# Designing a nanobody against a DUF433 protein

The target is a bacterial DUF433 domain-containing protein.

Target sequence: MKYVHPRYPRITIDPDVCTGKPCIRGIRFPVTSLLAYLSSGMTYEALLTEFPFLEREDILEALSFSSEMLHENFFRFKKQLNNEVFA

Starting nanobody, numbered sequentially rather than by an antibody scheme: QVQLVESGGSLVQPGGSLRLSCAASGRTFGLYSMGWFRQAPGKEREFVAAISADGSSTNYADSAKGRFTLSRDNTKNTVYLQMNSLKPDDTAVYYCAAAPFDADPSDEEDMFYWGQGTQVTVSS

In silico complex, binder last:
């Protein structure tokens, strides 16, 4: 079952594509790959040259999506710590 | 763009050993997972072995387990497939392939870049 996040239309989650990892526009290119390349020091221009199917908007939206997912996971992690202590 | 060039394919006798190399050009080799695939005459291309981008995880097809060892040297932009105890059934063209970080390197459809192949022949 394919899923497209309502606020991030360029981010797709499809169990048949990269085992359900969030990917760019149904392409076999995970968001985490994009983040890894940026963190290695690639500029947007270098990234777009290496992967011609990418658009600048894909990069920006993937960053926004990743920021939101980190926010969500932080609150989930904090809640688990409180519950596990049973205090 | 990444270009992949395999080398080391040769004729060897059964029981022999062979080391394949895959040299990569490109800016971000260390961020690609790498895989080896092979295609014997008249057969479909099949997965052989894969290694994660940082070299921390390897995966082998059942036919390769215990005989083949995959390693990578990110300072030289190269992956190596050490093949021991070779059998006639190992005869094939061996292809090096690269998948983006966090893609499945054992899945042929996830591969973005392919080498031209190197011939391995195991025959007495």

Every structure and binding effect described here is predicted by computation, not measured.

## 1. What does R to I at position 27 of the nanobody do?

Predicted binding is essentially unchanged. This CDR1 substitution trades a positive charge for a hydrophobic side chain, but neither version settles into a reliable position on the target, so there are no contacts to compare. The starting design remains the baseline.

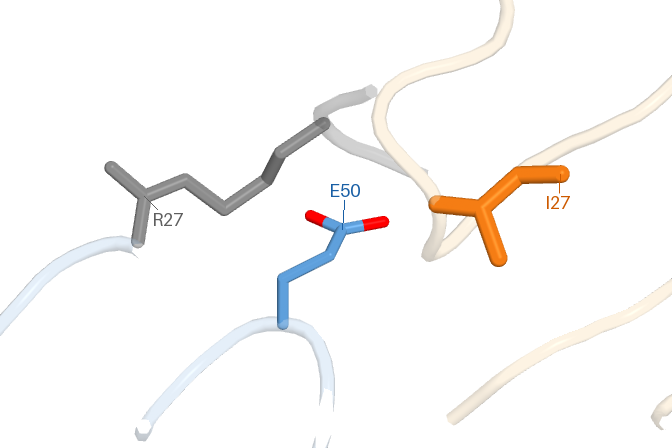
R to I at position 27 near target E50, with the old binder laid onto the new pose, the old side chain gray, the new one orange and the target blue. These views use one predicted model apiece and draw its polar contacts as dashes; the text goes by what most predictions agree on, which may be fewer bonds.

## 2. What about D to E at position 102, in CDR3?

This substitution is predicted to strengthen binding greatly. A credible complex now appears, in which E102 makes a backbone hydrogen bond to target K21 and rests against target T32 and S33. Glutamate keeps the charge and adds a carbon, which probably helps it reach these helical residues. The candidate becomes the baseline.

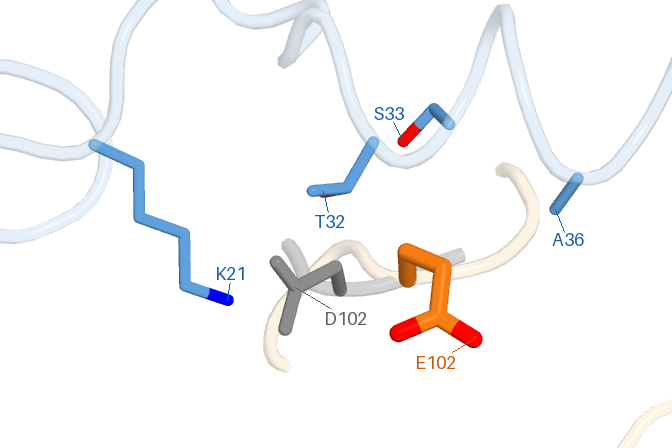
D to E at position 102, with target K21, T32, S33 and A36.

## 3. How do E to L at position 109 and D to N at position 110 fare together?

The predicted effect is positive, and both CDR3 substitutions join the baseline. The old acids each formed a salt bridge with R28, in a target loop. Now L109 keeps the packing against that arginine, N110 hydrogen-bonds to it, and binder D107 takes up a salt bridge. An acid with neutral neighbors may suit R28 better than a cluster of negative charges, though neither substitution can be credited alone.

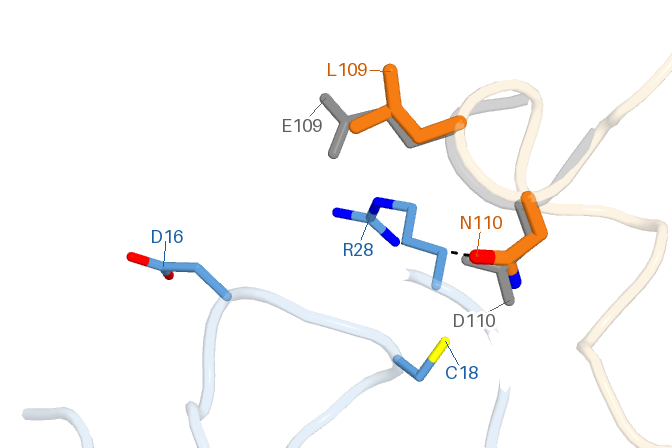
E to L at position 109 and D to N at position 110, with target D16, C18 and R28.

## 4. What happens with E to D at position 102?

Going back to aspartate is predicted to weaken binding. The backbone hydrogen bond to target K21 survives, but the packing against target T32 and S33 disappears. With the charge unchanged, length is the likely cause, so E102 stays.

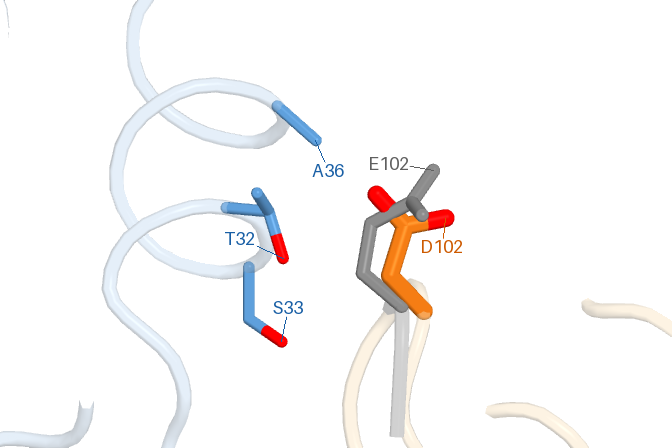
E to D at position 102, with target T32, S33 and A36.

## 5. What comes of P to K at position 100 with A to S at position 103?

The predicted effect is strongly negative, and the baseline stands. In CDR3, P100 nestles among target F29, Y37 and F51, while A103 only grazes target P30 and S33. The candidate has no dependable binding pose. A flexible, charged lysine plausibly fits those rings poorly, but serine may share the blame.

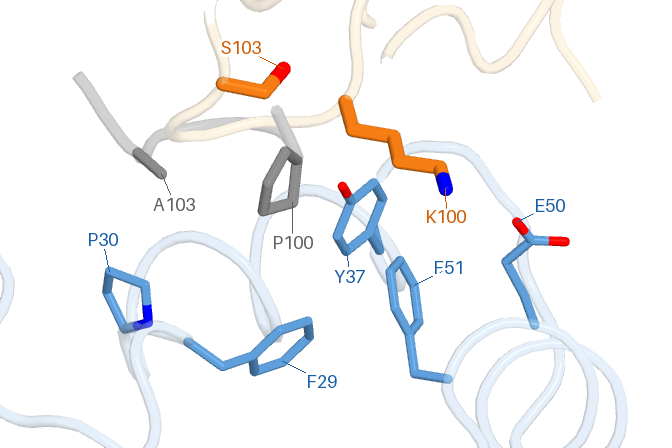
P to K at position 100 and A to S at position 103, with target F29, P30, Y37, E50 and F51.

## 6. How does F to V at position 112 change things?

It is predicted to weaken binding severely, so F112 stays. This CDR3 ring sits against F29, F51 and F53, a hydrophobic patch formed by target loops. With valine, no convincing complex emerges, perhaps because it is too small to cover the patch.

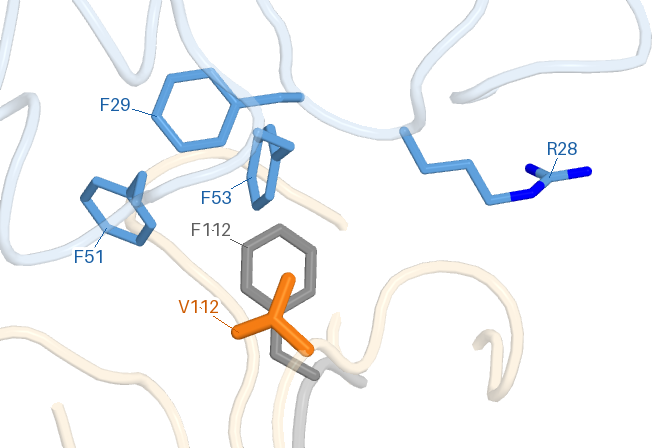
F to V at position 112, with target R28, F29, F51 and F53.

## 7. What is the effect of F to Y at position 101?

The predicted effect is neutral, leaving the baseline as it is. Either CDR3 residue makes backbone hydrogen bonds to target S33 and Y37 and leans on A36 and Y37 of the same helix. The added hydroxyl appears to contribute little.

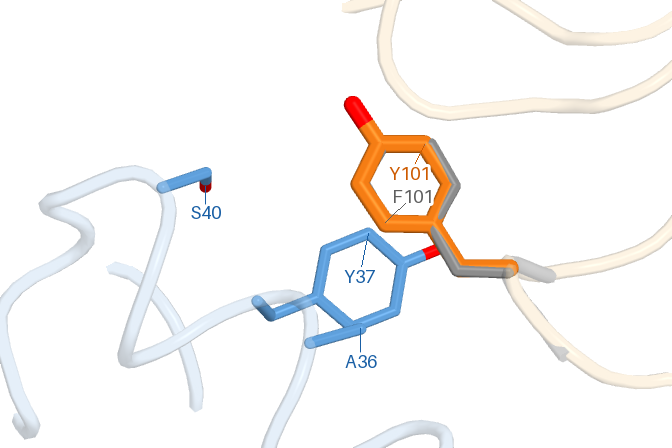
F to Y at position 101, with target A36, Y37 and S40.

## 8. And L to I at position 31, in CDR1?

Isoleucine is predicted to weaken binding and is not kept. Like leucine, it makes a backbone hydrogen bond to target Y37 and touches target Y37, M42 and E50. Elsewhere, binder P100 loses contact with target F51. Branching next to the backbone may disturb the fit, though the contacts offer little explanation.

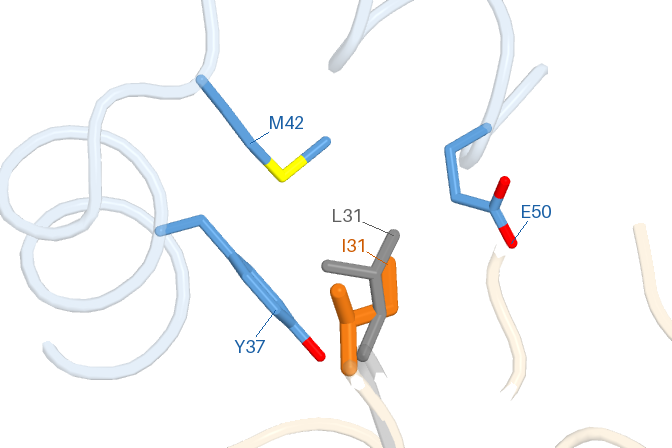
L to I at position 31, with target Y37, M42 and E50.

## 9. What follows from P to R at position 100 with L to Y at position 109?

Together they are predicted to weaken binding sharply, and both are dropped. The baseline holds P100 against the target's aromatic rings and L109 against target R28, whereas the candidate cannot be placed reliably. A positive charge at 100 again accompanies a lost pose, but the bulky tyrosine could also be responsible.

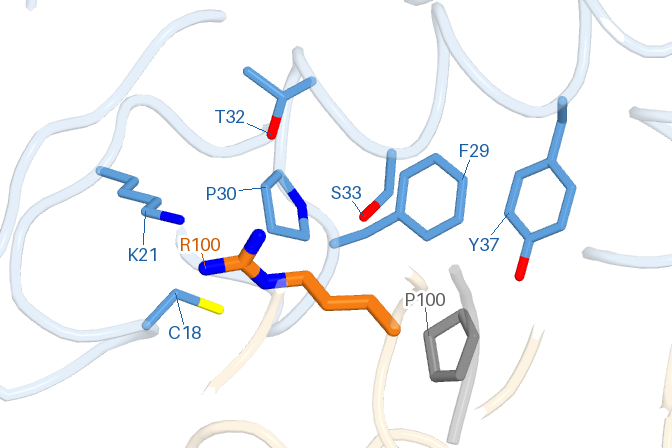
P to R at position 100, with target residues including F29, P30, S33 and Y37.

## 10. How about T to N at position 28 with L to Q at position 109?

The predicted effect is negative, so the baseline holds. In CDR1, N28 keeps threonine's hydrogen bond and packing with target E50. Q109 still lies along target R28 and adds a hydrogen bond to it, while binder P100 parts from target F51. The extra hydrogen bond does not ensure a gain, and the cost cannot be assigned to either substitution.

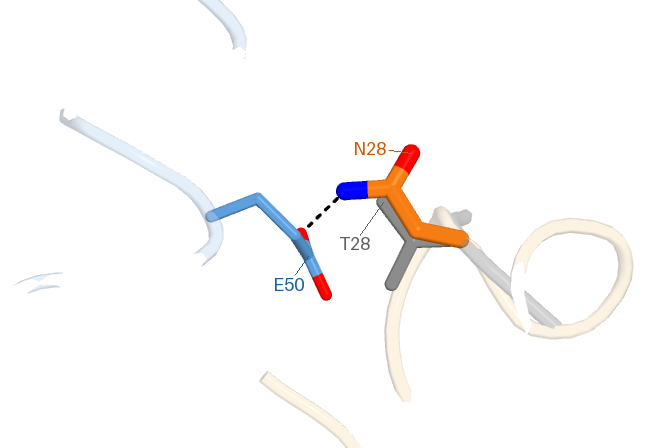
T to N at position 28, with target E50.

## 11. What do F to N at position 101 and Y to R at position 113 do?

This pair has a large negative predicted effect and is set aside. N101 still hydrogen-bonds to target S33 and Y37 but gives up the ring's packing. Binder Y113 only brushed target E50, and R113 finds no lasting partner.

Binder E102 gains contacts with target P30 and S33, but binder L31 separates from target E50, and binder P100 from target Y37 and F51. Lost packing may explain the decline, whichever substitution causes it.

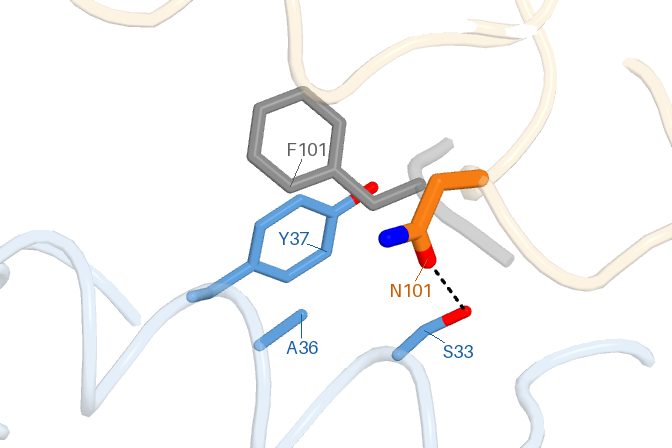
F to N at position 101, with target S33, A36 and Y37.

## 12. What does F to V at position 101 do?

Valine is predicted to strengthen binding and enters the baseline. It retains the backbone hydrogen bonds to target S33 and Y37 and the packing against Y37. Its contact with target A36 goes, as does that of binder P100 with target F51. The contacts do not explain the gain, but they suggest that this position needs its backbone bonds and some nonpolar surface more than a ring.

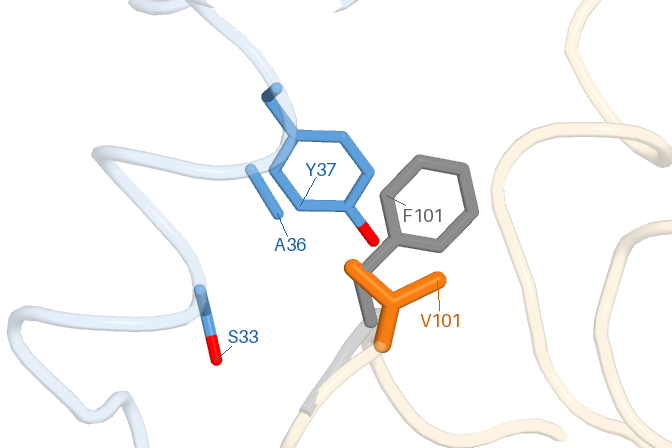
F to V at position 101, with target S33, A36 and Y37.

## 13. How do Y to M at position 32 and D to E at position 107 turn out?

They are predicted to weaken binding substantially, and neither is kept. In CDR1, Y32 hydrogen-bonds to target E50 and lies against E50 and F51, whereas M32 merely skims target Y37. In CDR3, the salt bridge from D107 to target R28 fades to a glancing contact with E107. Binder L31 also loses target E50, although binder Y113 gains a hydrogen bond to it. Either substitution could be costly.

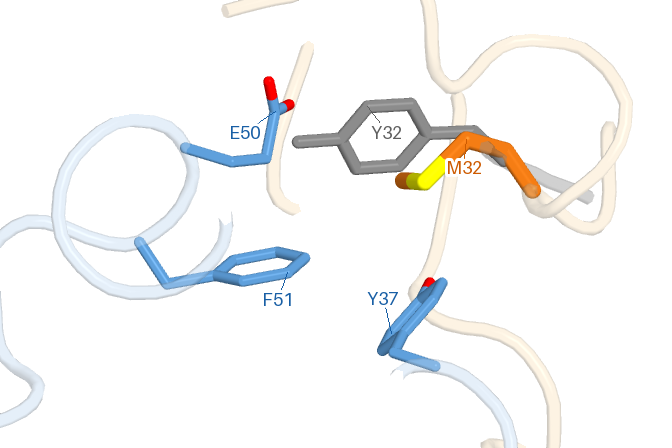
Y to M at position 32, with target Y37, E50 and F51.

## 14. What about Y to N at position 32?

The predicted effect is strongly negative, and no trustworthy pose remains. Asparagine can form hydrogen bonds, but it probably lacks the reach and flat surface that let tyrosine engage target E50 and F51 together. The binder keeps Y32.

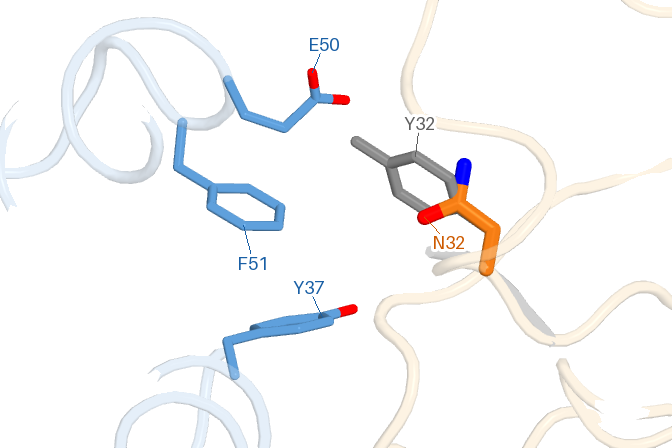
Y to N at position 32, laid onto the earlier design's pose, with target Y37, E50 and F51.

## 15. What happens with F to W at position 112?

Tryptophan is predicted to weaken binding greatly, so F112 remains. W112 still meets target F29, F51 and F53 and adds a hydrogen bond to the backbone of target R28, while binder Q1 loses its backbone hydrogen bond to target E50. These changes hardly explain so large a drop. Taken with the valine result, it suggests a patch that is particular about size and shape.

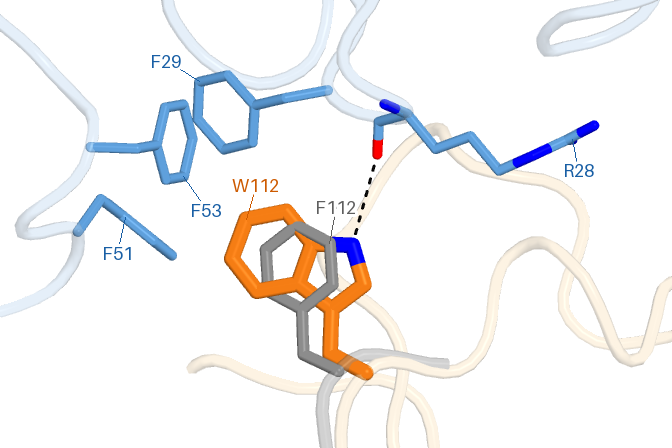
F to W at position 112, with target R28, F29, F51 and F53.

## 16. How does L to M at position 31 compare?

Predicted binding stays about level, and the baseline keeps leucine. M31 preserves the backbone hydrogen bond and packing at target Y37, still touches target M42 and E50, and also reaches target F51. Unlike isoleucine, both leucine and methionine are unbranched next to the backbone, which may be why they perform alike.

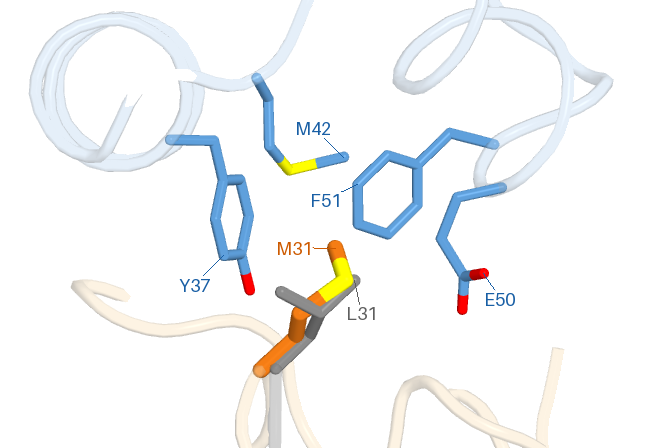
L to M at position 31, with target Y37, M42, E50 and F51.

## 17. What comes of L to E at position 109 with N to D at position 110?

Restoring the original acids is predicted to weaken binding, so L109 and N110 stay. Both acids form salt bridges with target R28 in place of the neutral pair's interactions, and E109 keeps the packing. As in candidate 3, the neutral pair is favored, possibly because clustered acids repel each other and are costly to strip of water.

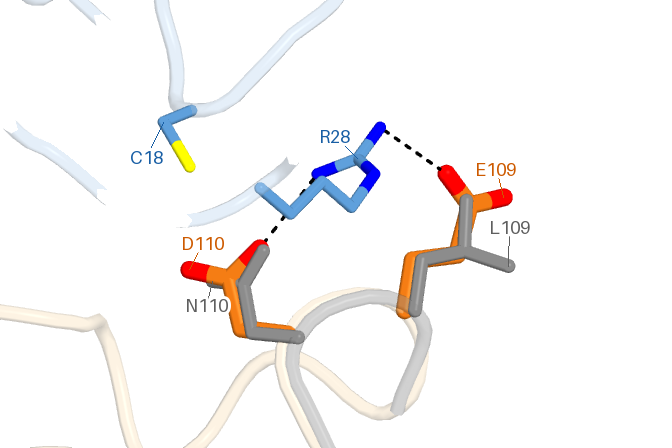
L to E at position 109 and N to D at position 110, with target C18 and R28.

## 18. What is the effect of P to G at position 100 with F to M at position 112?

The predicted effect is negative and large, and the baseline is retained. M112 still contacts the target's phenylalanine patch, but G100 only grazes target S33 and Y37, where proline sat against F29 and Y37.

Binder D107 and L109 leave target R28, with D107 hydrogen-bonding to target T19 and L109 meeting target D16 and the C18 backbone. Binder E102 loses its packing with target S33. Glycine's flexibility may let CDR3 shift, though methionine's role cannot be separated out.

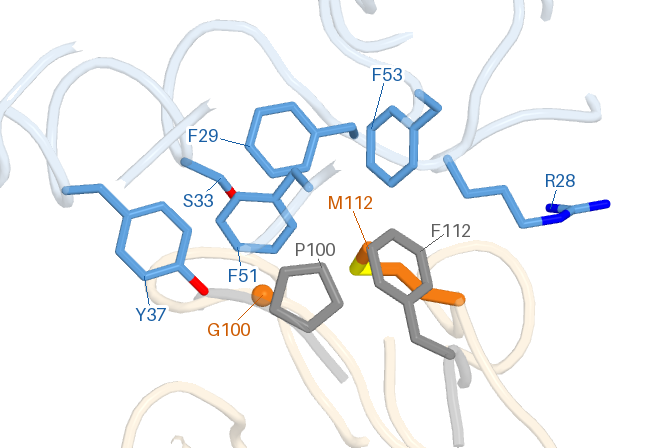
P to G at position 100 and F to M at position 112, with target residues including F29, Y37, F51 and F53.

## 19. What does L to V at position 109 do?

This substitution is predicted to weaken binding and is not carried forward. V109 still touches target R28, but the salt bridge from binder D107 to that arginine disappears, as does the backbone hydrogen bond from binder Q1 to target E50. Leucine's longer nonpolar side chain may hold R28 in a better position.

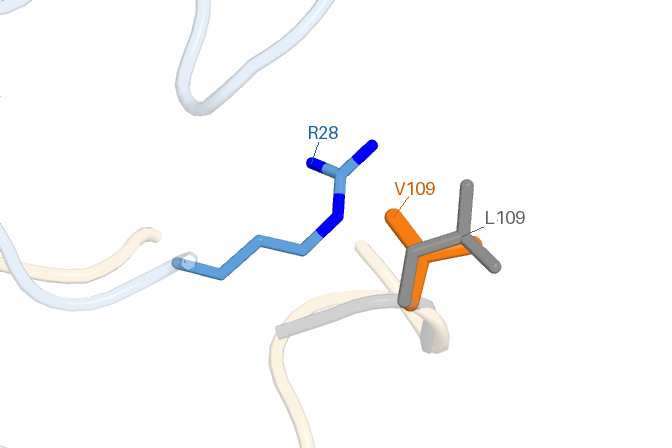
L to V at position 109, with target R28.

## What this target wants from a binder

The best design is candidate 12, predicted to bind far more strongly than the start and in a well-defined pose. It carries F to V at position 101, D to E at position 102, E to L at position 109 and D to N at position 110.

Final sequence: QVQLVESGGSLVQPGGSLRLSCAASGRTFGLYSMGWFRQAPGKEREFVAAISADGSSTNYADSAKGRFTLSRDNTKNTVYLQMNSLKPDDTAVYYCAAAPVEADPSDELNMFYWGQGTQVTVSS

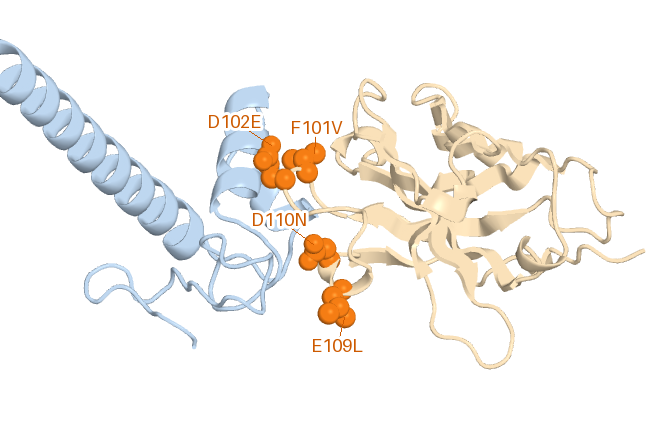
The final complex, with the target pale blue, the binder pale orange and the side chains that differ from the start as orange spheres.

In the binder's CDR3, the predictions favor phenylalanine at 112 against target F29, F51 and F53. They favor valine at 101, with backbone hydrogen bonds to the target helix, and glutamate at 102, long enough to reach target T32 and S33. Around target R28, they prefer an acid at 107 accompanied by leucine at 109 and asparagine at 110. Rigid proline at 100 also looks worth keeping, although it is only ever replaced alongside another substitution.

In CDR1, the predictions favor tyrosine at 32 against target E50 and F51, and leucine or methionine at 31 against target Y37 and M42. Binder T28 and the framework residue Q1 complete the contacts with target E50.

The predictions argue against a much smaller or larger side chain at 112, shorter ones at 32, 102 or 109, isoleucine at 31, and paired acids at 109 and 110. On this surface, a close fit appears to count for more than an added hydrogen bond or salt bridge.